Side-chain changes in a nanobody directed at the sulfur carrier protein ThiS

The target was ThiS from Akkermansia, a small sulfur carrier protein of thiamine biosynthesis. The site lay mainly on its strands and adjoining loops, with a small contribution from a helix. All structures and all statements about binding came from computed predictions of the interface, not from measurement.

Target sequence: MAAQNDIMLNGTPYELAEPCSVSRLLELLNMNGNPVVVEHNGAALLPQDFSQATVSPGDRVEIVSIVAGG

Starting nanobody sequence: QVQLVESGGGLVQPGGSLRLSCAASGFTLSTYLTGWFRQDPGKEREFVAALSPSGRLPAYADSVKGRFTISRDNAKNTLYLQMNNPKPEDTAVYYCARTKPGSPSFGRGNIAYWGQGTQVTVSS

Residues were numbered sequentially along each chain, without an antibody numbering scheme. Every change was made in the binder, and each mutant was compared with the parent sequence, meaning the best design up to that point.

The first mutant carried p.Pro104Ile in CDR3, where proline lay against target Met31 and Ile63. The change presumably made the binder superior to the parent sequence, and it was retained. Isoleucine kept those contacts and a backbone hydrogen bond with target Ser65 while also reaching target Leu9, Asn10 and Leu29. Better filling of this largely hydrophobic patch probably outweighed the contacts lost elsewhere.

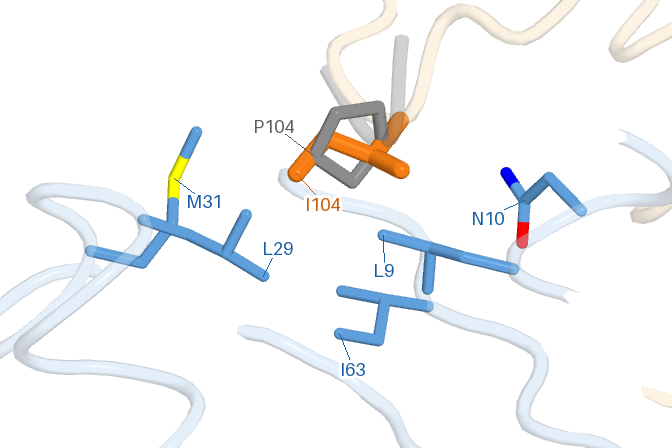
The change p.Pro104Ile, with the old side chain in gray, the new one in orange, and target Leu9, Asn10, Leu29, Met31 and Ile63 in blue. Throughout, dashed lines are the polar contacts of just the one model drawn; some don't hold up in repeat predictions, and the text doesn't count them.

The change p.Phe106Leu replaced a residue whose backbone was hydrogen bonded to that of target Ser65. It likely made binding neither tighter nor looser, and phenylalanine stayed. Leucine only grazed that serine, at no evident cost.

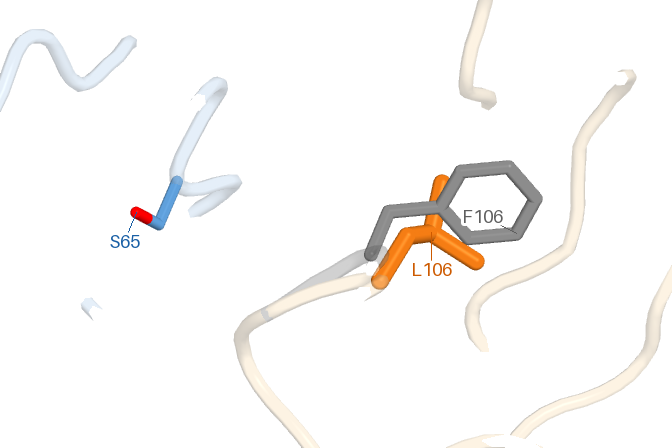
The change p.Phe106Leu beside target Ser65.

One mutant combined p.Leu33Tyr in CDR1 with p.Arg56Lys in CDR2. The leucine had rested on target Val64, and the arginine had formed a salt bridge with target Glu39. The predicted effect was strongly unfavorable, and both were discarded. The complex could not be modelled reliably, and this mutant alone could not apportion the loss.

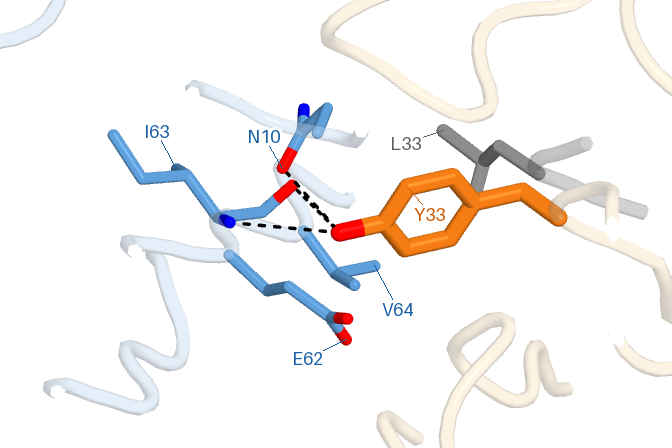
The change p.Leu33Tyr with target Asn10, Glu62, Ile63 and Val64.

The pair p.Ala59Val and p.Ser103Leu altered an alanine touching target Val64 and Ile66 and a serine whose backbone bonded to target Asn10. The computed result was a loss of binding, so neither was kept. Valine additionally reached target Val37, but leucine lost the hydrogen bond, which may have cost more than the extra packing supplied.

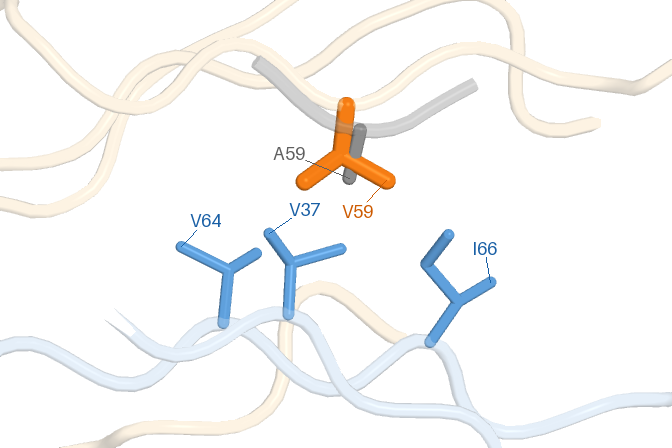
The change p.Ala59Val with target Val37, Val64 and Ile66.

With p.Leu33Arg, a charged residue replaced the leucine on target Val64. This presumably left binding far inferior to that of the parent sequence, which stood. No dependable arrangement of the complex emerged; a long, charged side chain was probably ill suited to this nonpolar contact.

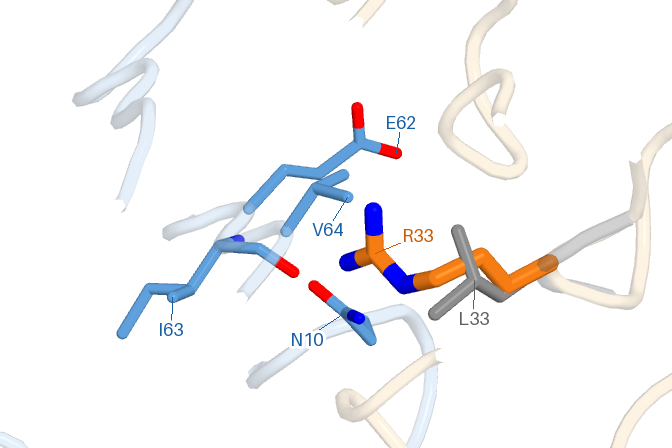
The change p.Leu33Arg superimposed on the parent pose, with target Asn10, Glu62, Ile63 and Val64.

Made alone, p.Arg56Lys exchanged the arginine paired with target Glu39 for another basic residue. It likely gave a looser binder and was dropped. Lysine still touched the glutamate but lost the salt bridge while remaining near the positive charge of target Arg60. Arginine's longer reach and forked guanidinium group apparently mattered beyond charge alone.

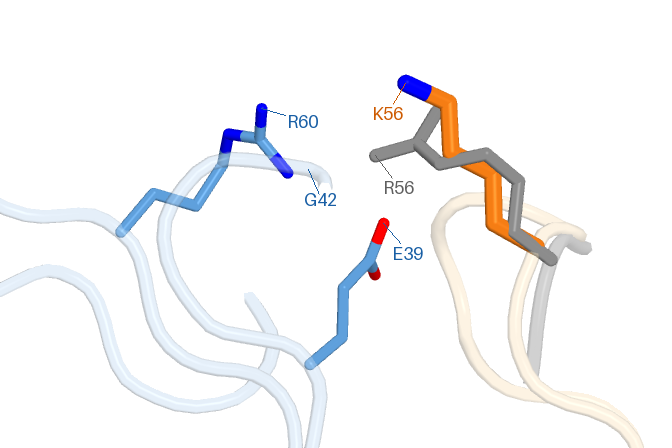
The change p.Arg56Lys with target Glu39, Gly42 and Arg60.

In CDR3, p.Ser105Val replaced a serine that only brushed target Met31 and Ser65. Its modelled effect on binding was favorable, and it entered the parent sequence. Valine settled against target Met31 and Val67, plausibly extending the hydrophobic contact beside binder Ile104. Binder Arg108 also gained a hydrogen bond to the backbone of target Gly69 and contact with target Gly70.

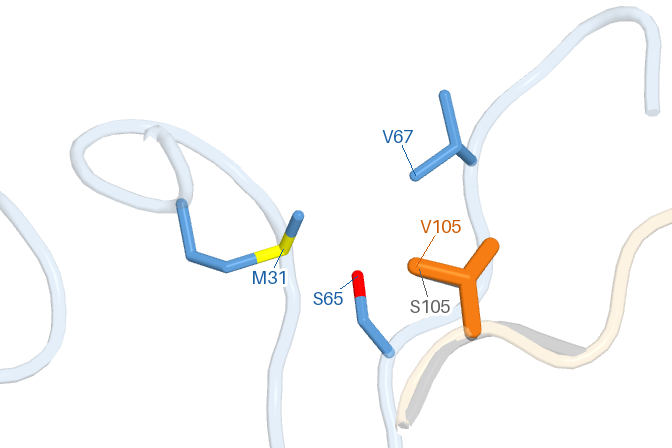
The change p.Ser105Val with target Met31, Ser65 and Val67.

The changes p.Arg56Tyr and p.Arg108Leu removed the arginines engaging target Glu39 and those terminal glycines, respectively. Together they were expected to weaken binding and were set aside. Tyrosine lay against the glutamate without a salt bridge, and leucine found no lasting partner. Either loss could have been responsible.

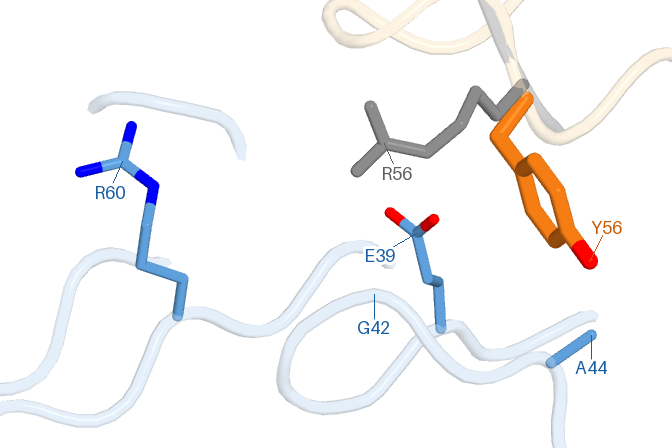
The change p.Arg56Tyr with target Glu39, Gly42, Ala44 and Arg60.

The change p.Ser54Tyr affected a serine bonded to target Glu62 through both backbone and side chain. Binding was presumably far inferior, and serine stayed. Tyrosine lay against target Arg60 and Glu62 and kept the backbone bond, but lost the side-chain bond. Its ring probably held the hydroxyl too far out to serve the nearby glutamates.

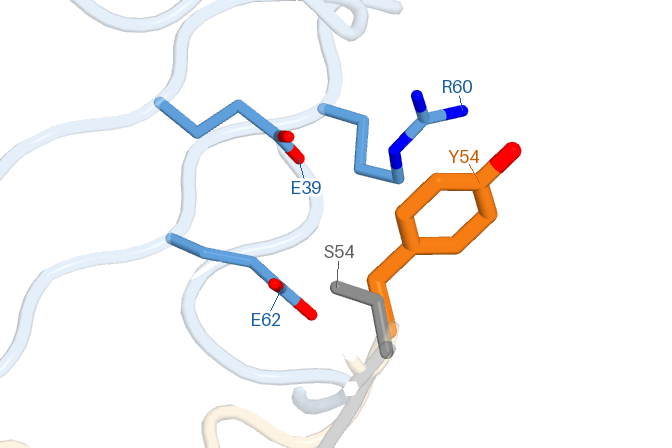
The change p.Ser54Tyr with target Glu39, Arg60 and Glu62.

Next, p.Ser103Asn and p.Phe106Lys altered residues whose backbones bonded to target Asn10 and Ser65, respectively. They likely made a much looser binder and were rejected. With no trustworthy model of the complex, the loss could not be traced to either change.

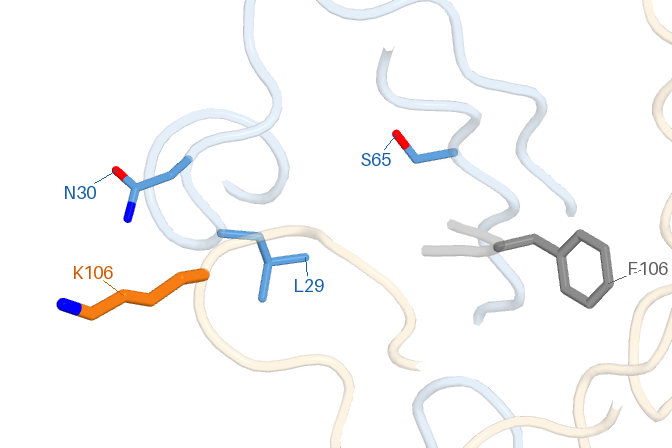
The change p.Phe106Lys superimposed on the parent pose, with target Leu29, Asn30 and Ser65.

Two prolines were replaced in p.Pro53Leu and p.Pro101Leu; the first had touched target Asn10, while the second had no consistent contact. The predicted effect was favorable, and both changes were carried forward. Binder Leu53 kept its contact and added a backbone bond to target Glu62, while binder Leu101 reached target Thr12. The hydroxyl of binder Ser54 switched from target Glu62 to Glu39. Either leucine might have supplied the gain.

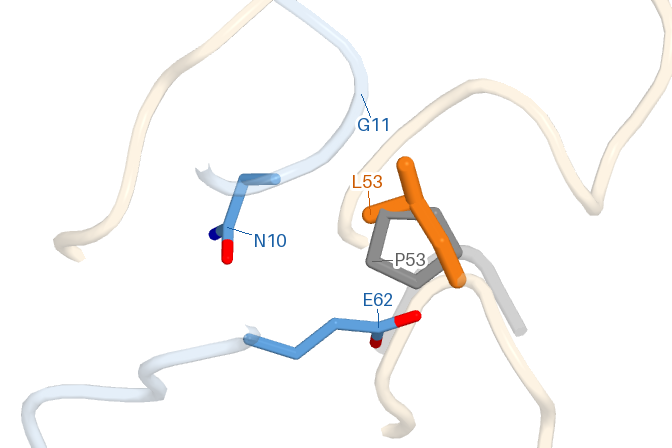
The change p.Pro53Leu with target Asn10, Gly11 and Glu62.

The change p.Ile111Leu involved a CDR3 residue with no stable hold on the target. The computed result was a loss of binding, and isoleucine remained. Leucine was equally detached, and binder Arg108 gained contact with target Val67, so the contacts did not explain the loss.

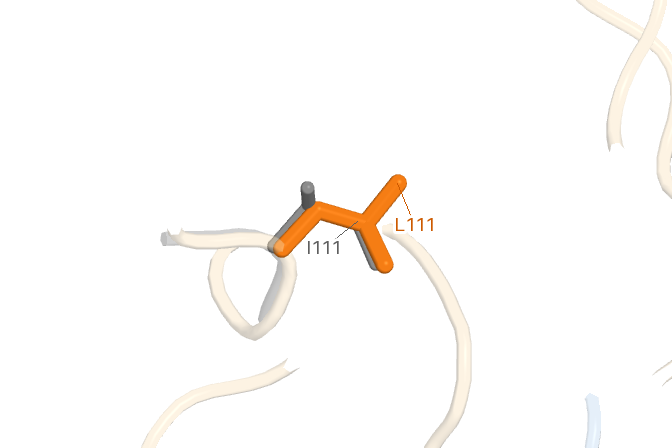
The change p.Ile111Leu, with no target residue near enough to draw.

The reversion p.Leu53Pro removed the leucine that touched target Asn10 and bonded to target Glu62. Binding was presumably on par with the parent sequence, which kept leucine. Proline lost the backbone bond, but binder Ser52, Ser54 and Leu57 gained contacts with that glutamate. The earlier improvement therefore probably owed more to binder Leu101.

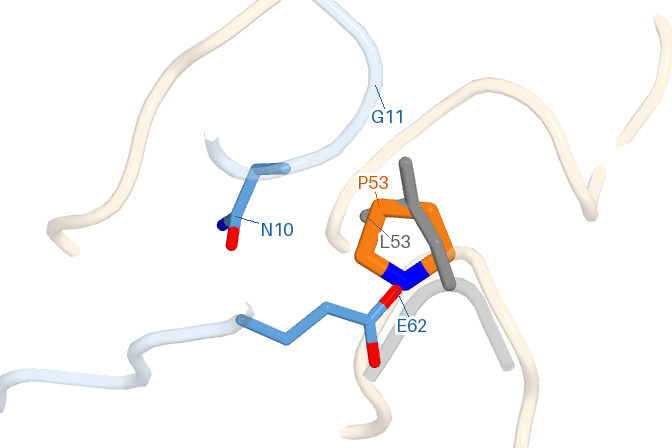
The change p.Leu53Pro with target Asn10, Gly11 and Glu62.

In CDR2, p.Pro58Asp replaced a proline in marginal contact with target Val37. It likely made a tighter binder and was adopted. Aspartate was just as peripheral, but binder Leu57 now reached target Ala44 and Val64, and binder Ser54 bonded to both target Glu39 and Glu62. The benefit seemed indirect, perhaps because the loop settled better without the constraint of proline.

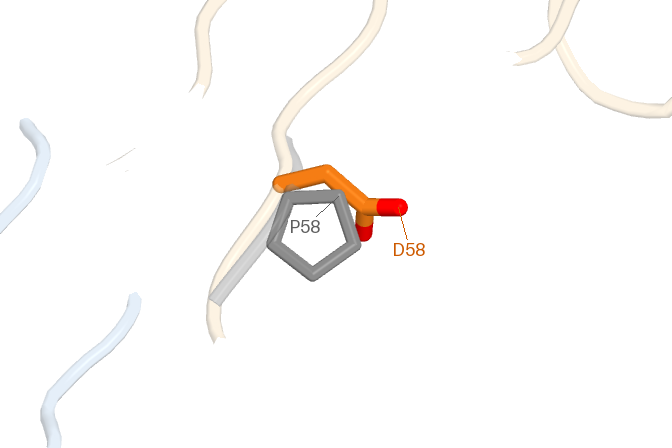
The change p.Pro58Asp, with no target residue near enough to draw.

The change p.Leu33Tyr was then made by itself at the contact with target Val64. Its predicted effect was strongly unfavorable, and it was discarded. The binder could not be placed with confidence, suggesting that the larger, more polar ring did not fit.

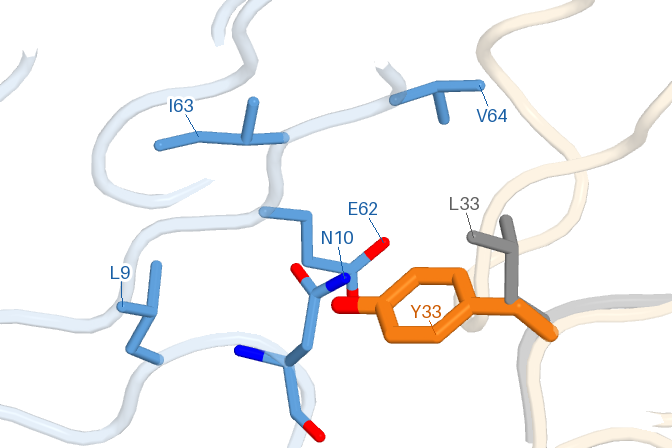
The change p.Leu33Tyr superimposed on the parent pose, with target Leu9, Asn10, Glu62, Ile63 and Val64.

The pair p.Ser54Thr and p.Leu57Tyr altered the serine bridging target Glu39 and Glu62 and the leucine spanning target Val37, Val38, Glu39, Ala44 and Val64. The expected result was a large loss of binding, and neither was kept. Threonine bonded only to target Glu39, tyrosine touched only target Val37, and binder Ser52 and Ile104 also lost contacts. Added bulk at either position may have displaced the binder.

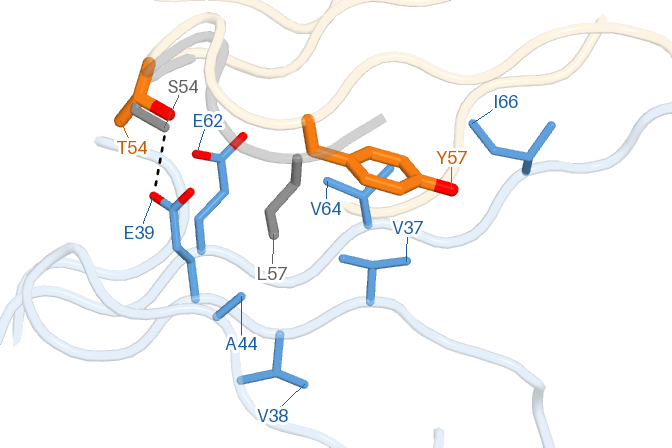
The changes p.Leu57Tyr and p.Ser54Thr with target Val37, Val38, Glu39, Ala44, Glu62, Val64 and Ile66.

With p.Leu33Asn, the leucine on target Val64 became a polar residue of similar size. This likely made a far looser binder, and leucine stayed. Asparagine merely skimmed target Asn10, Ile63 and Val64, and binder Leu57 lost contact with that valine. Taken with the tyrosine and arginine mutants, this suggested a need for both moderate size and hydrophobicity.

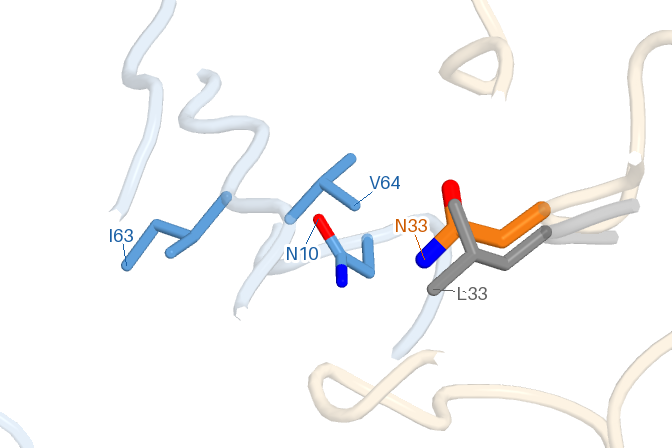
The change p.Leu33Asn with target Asn10, Ile63 and Val64.

The best design carried p.Pro53Leu, p.Pro58Asp, p.Pro101Leu, p.Pro104Ile and p.Ser105Val. It was predicted to bind far better than the starting nanobody, with a confidently modelled interface.

Final sequence: QVQLVESGGGLVQPGGSLRLSCAASGFTLSTYLTGWFRQDPGKEREFVAALSLSGRLDAYADSVKGRFTISRDNAKNTLYLQMNNPKPEDTAVYYCARTKLGSIVFGRGNIAYWGQGTQVTVSS

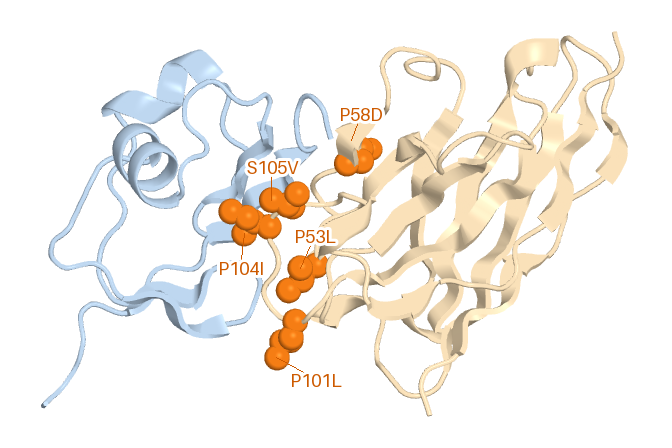
The final complex, with the target in pale blue, the binder in pale orange, and side chains differing from the start as orange spheres.

Overall, the predictions favored aliphatic side chains on the nonpolar surface of ThiS: binder Ile104 against target Leu9, Leu29, Met31 and Ile63, binder Val105 against target Val67, and binder Leu33 and Leu57 around target Val64. Binder Leu101 on target Thr12 probably helped, while the backbones of binder Ser103, Ile104 and Phe106 tied CDR3 to target Asn10 and Ser65. At target Glu39 and Glu62, the favored design offered the small hydroxyl side chains of binder Ser52 and Ser54 and a salt bridge from binder Arg56, with aspartate preferred to proline at nearby binder position 58. The predictions argued against aromatic, charged or polar replacements at binder position 33, tyrosine at 54, lysine at 56 and, for reasons the contacts did not reveal, leucine at 111.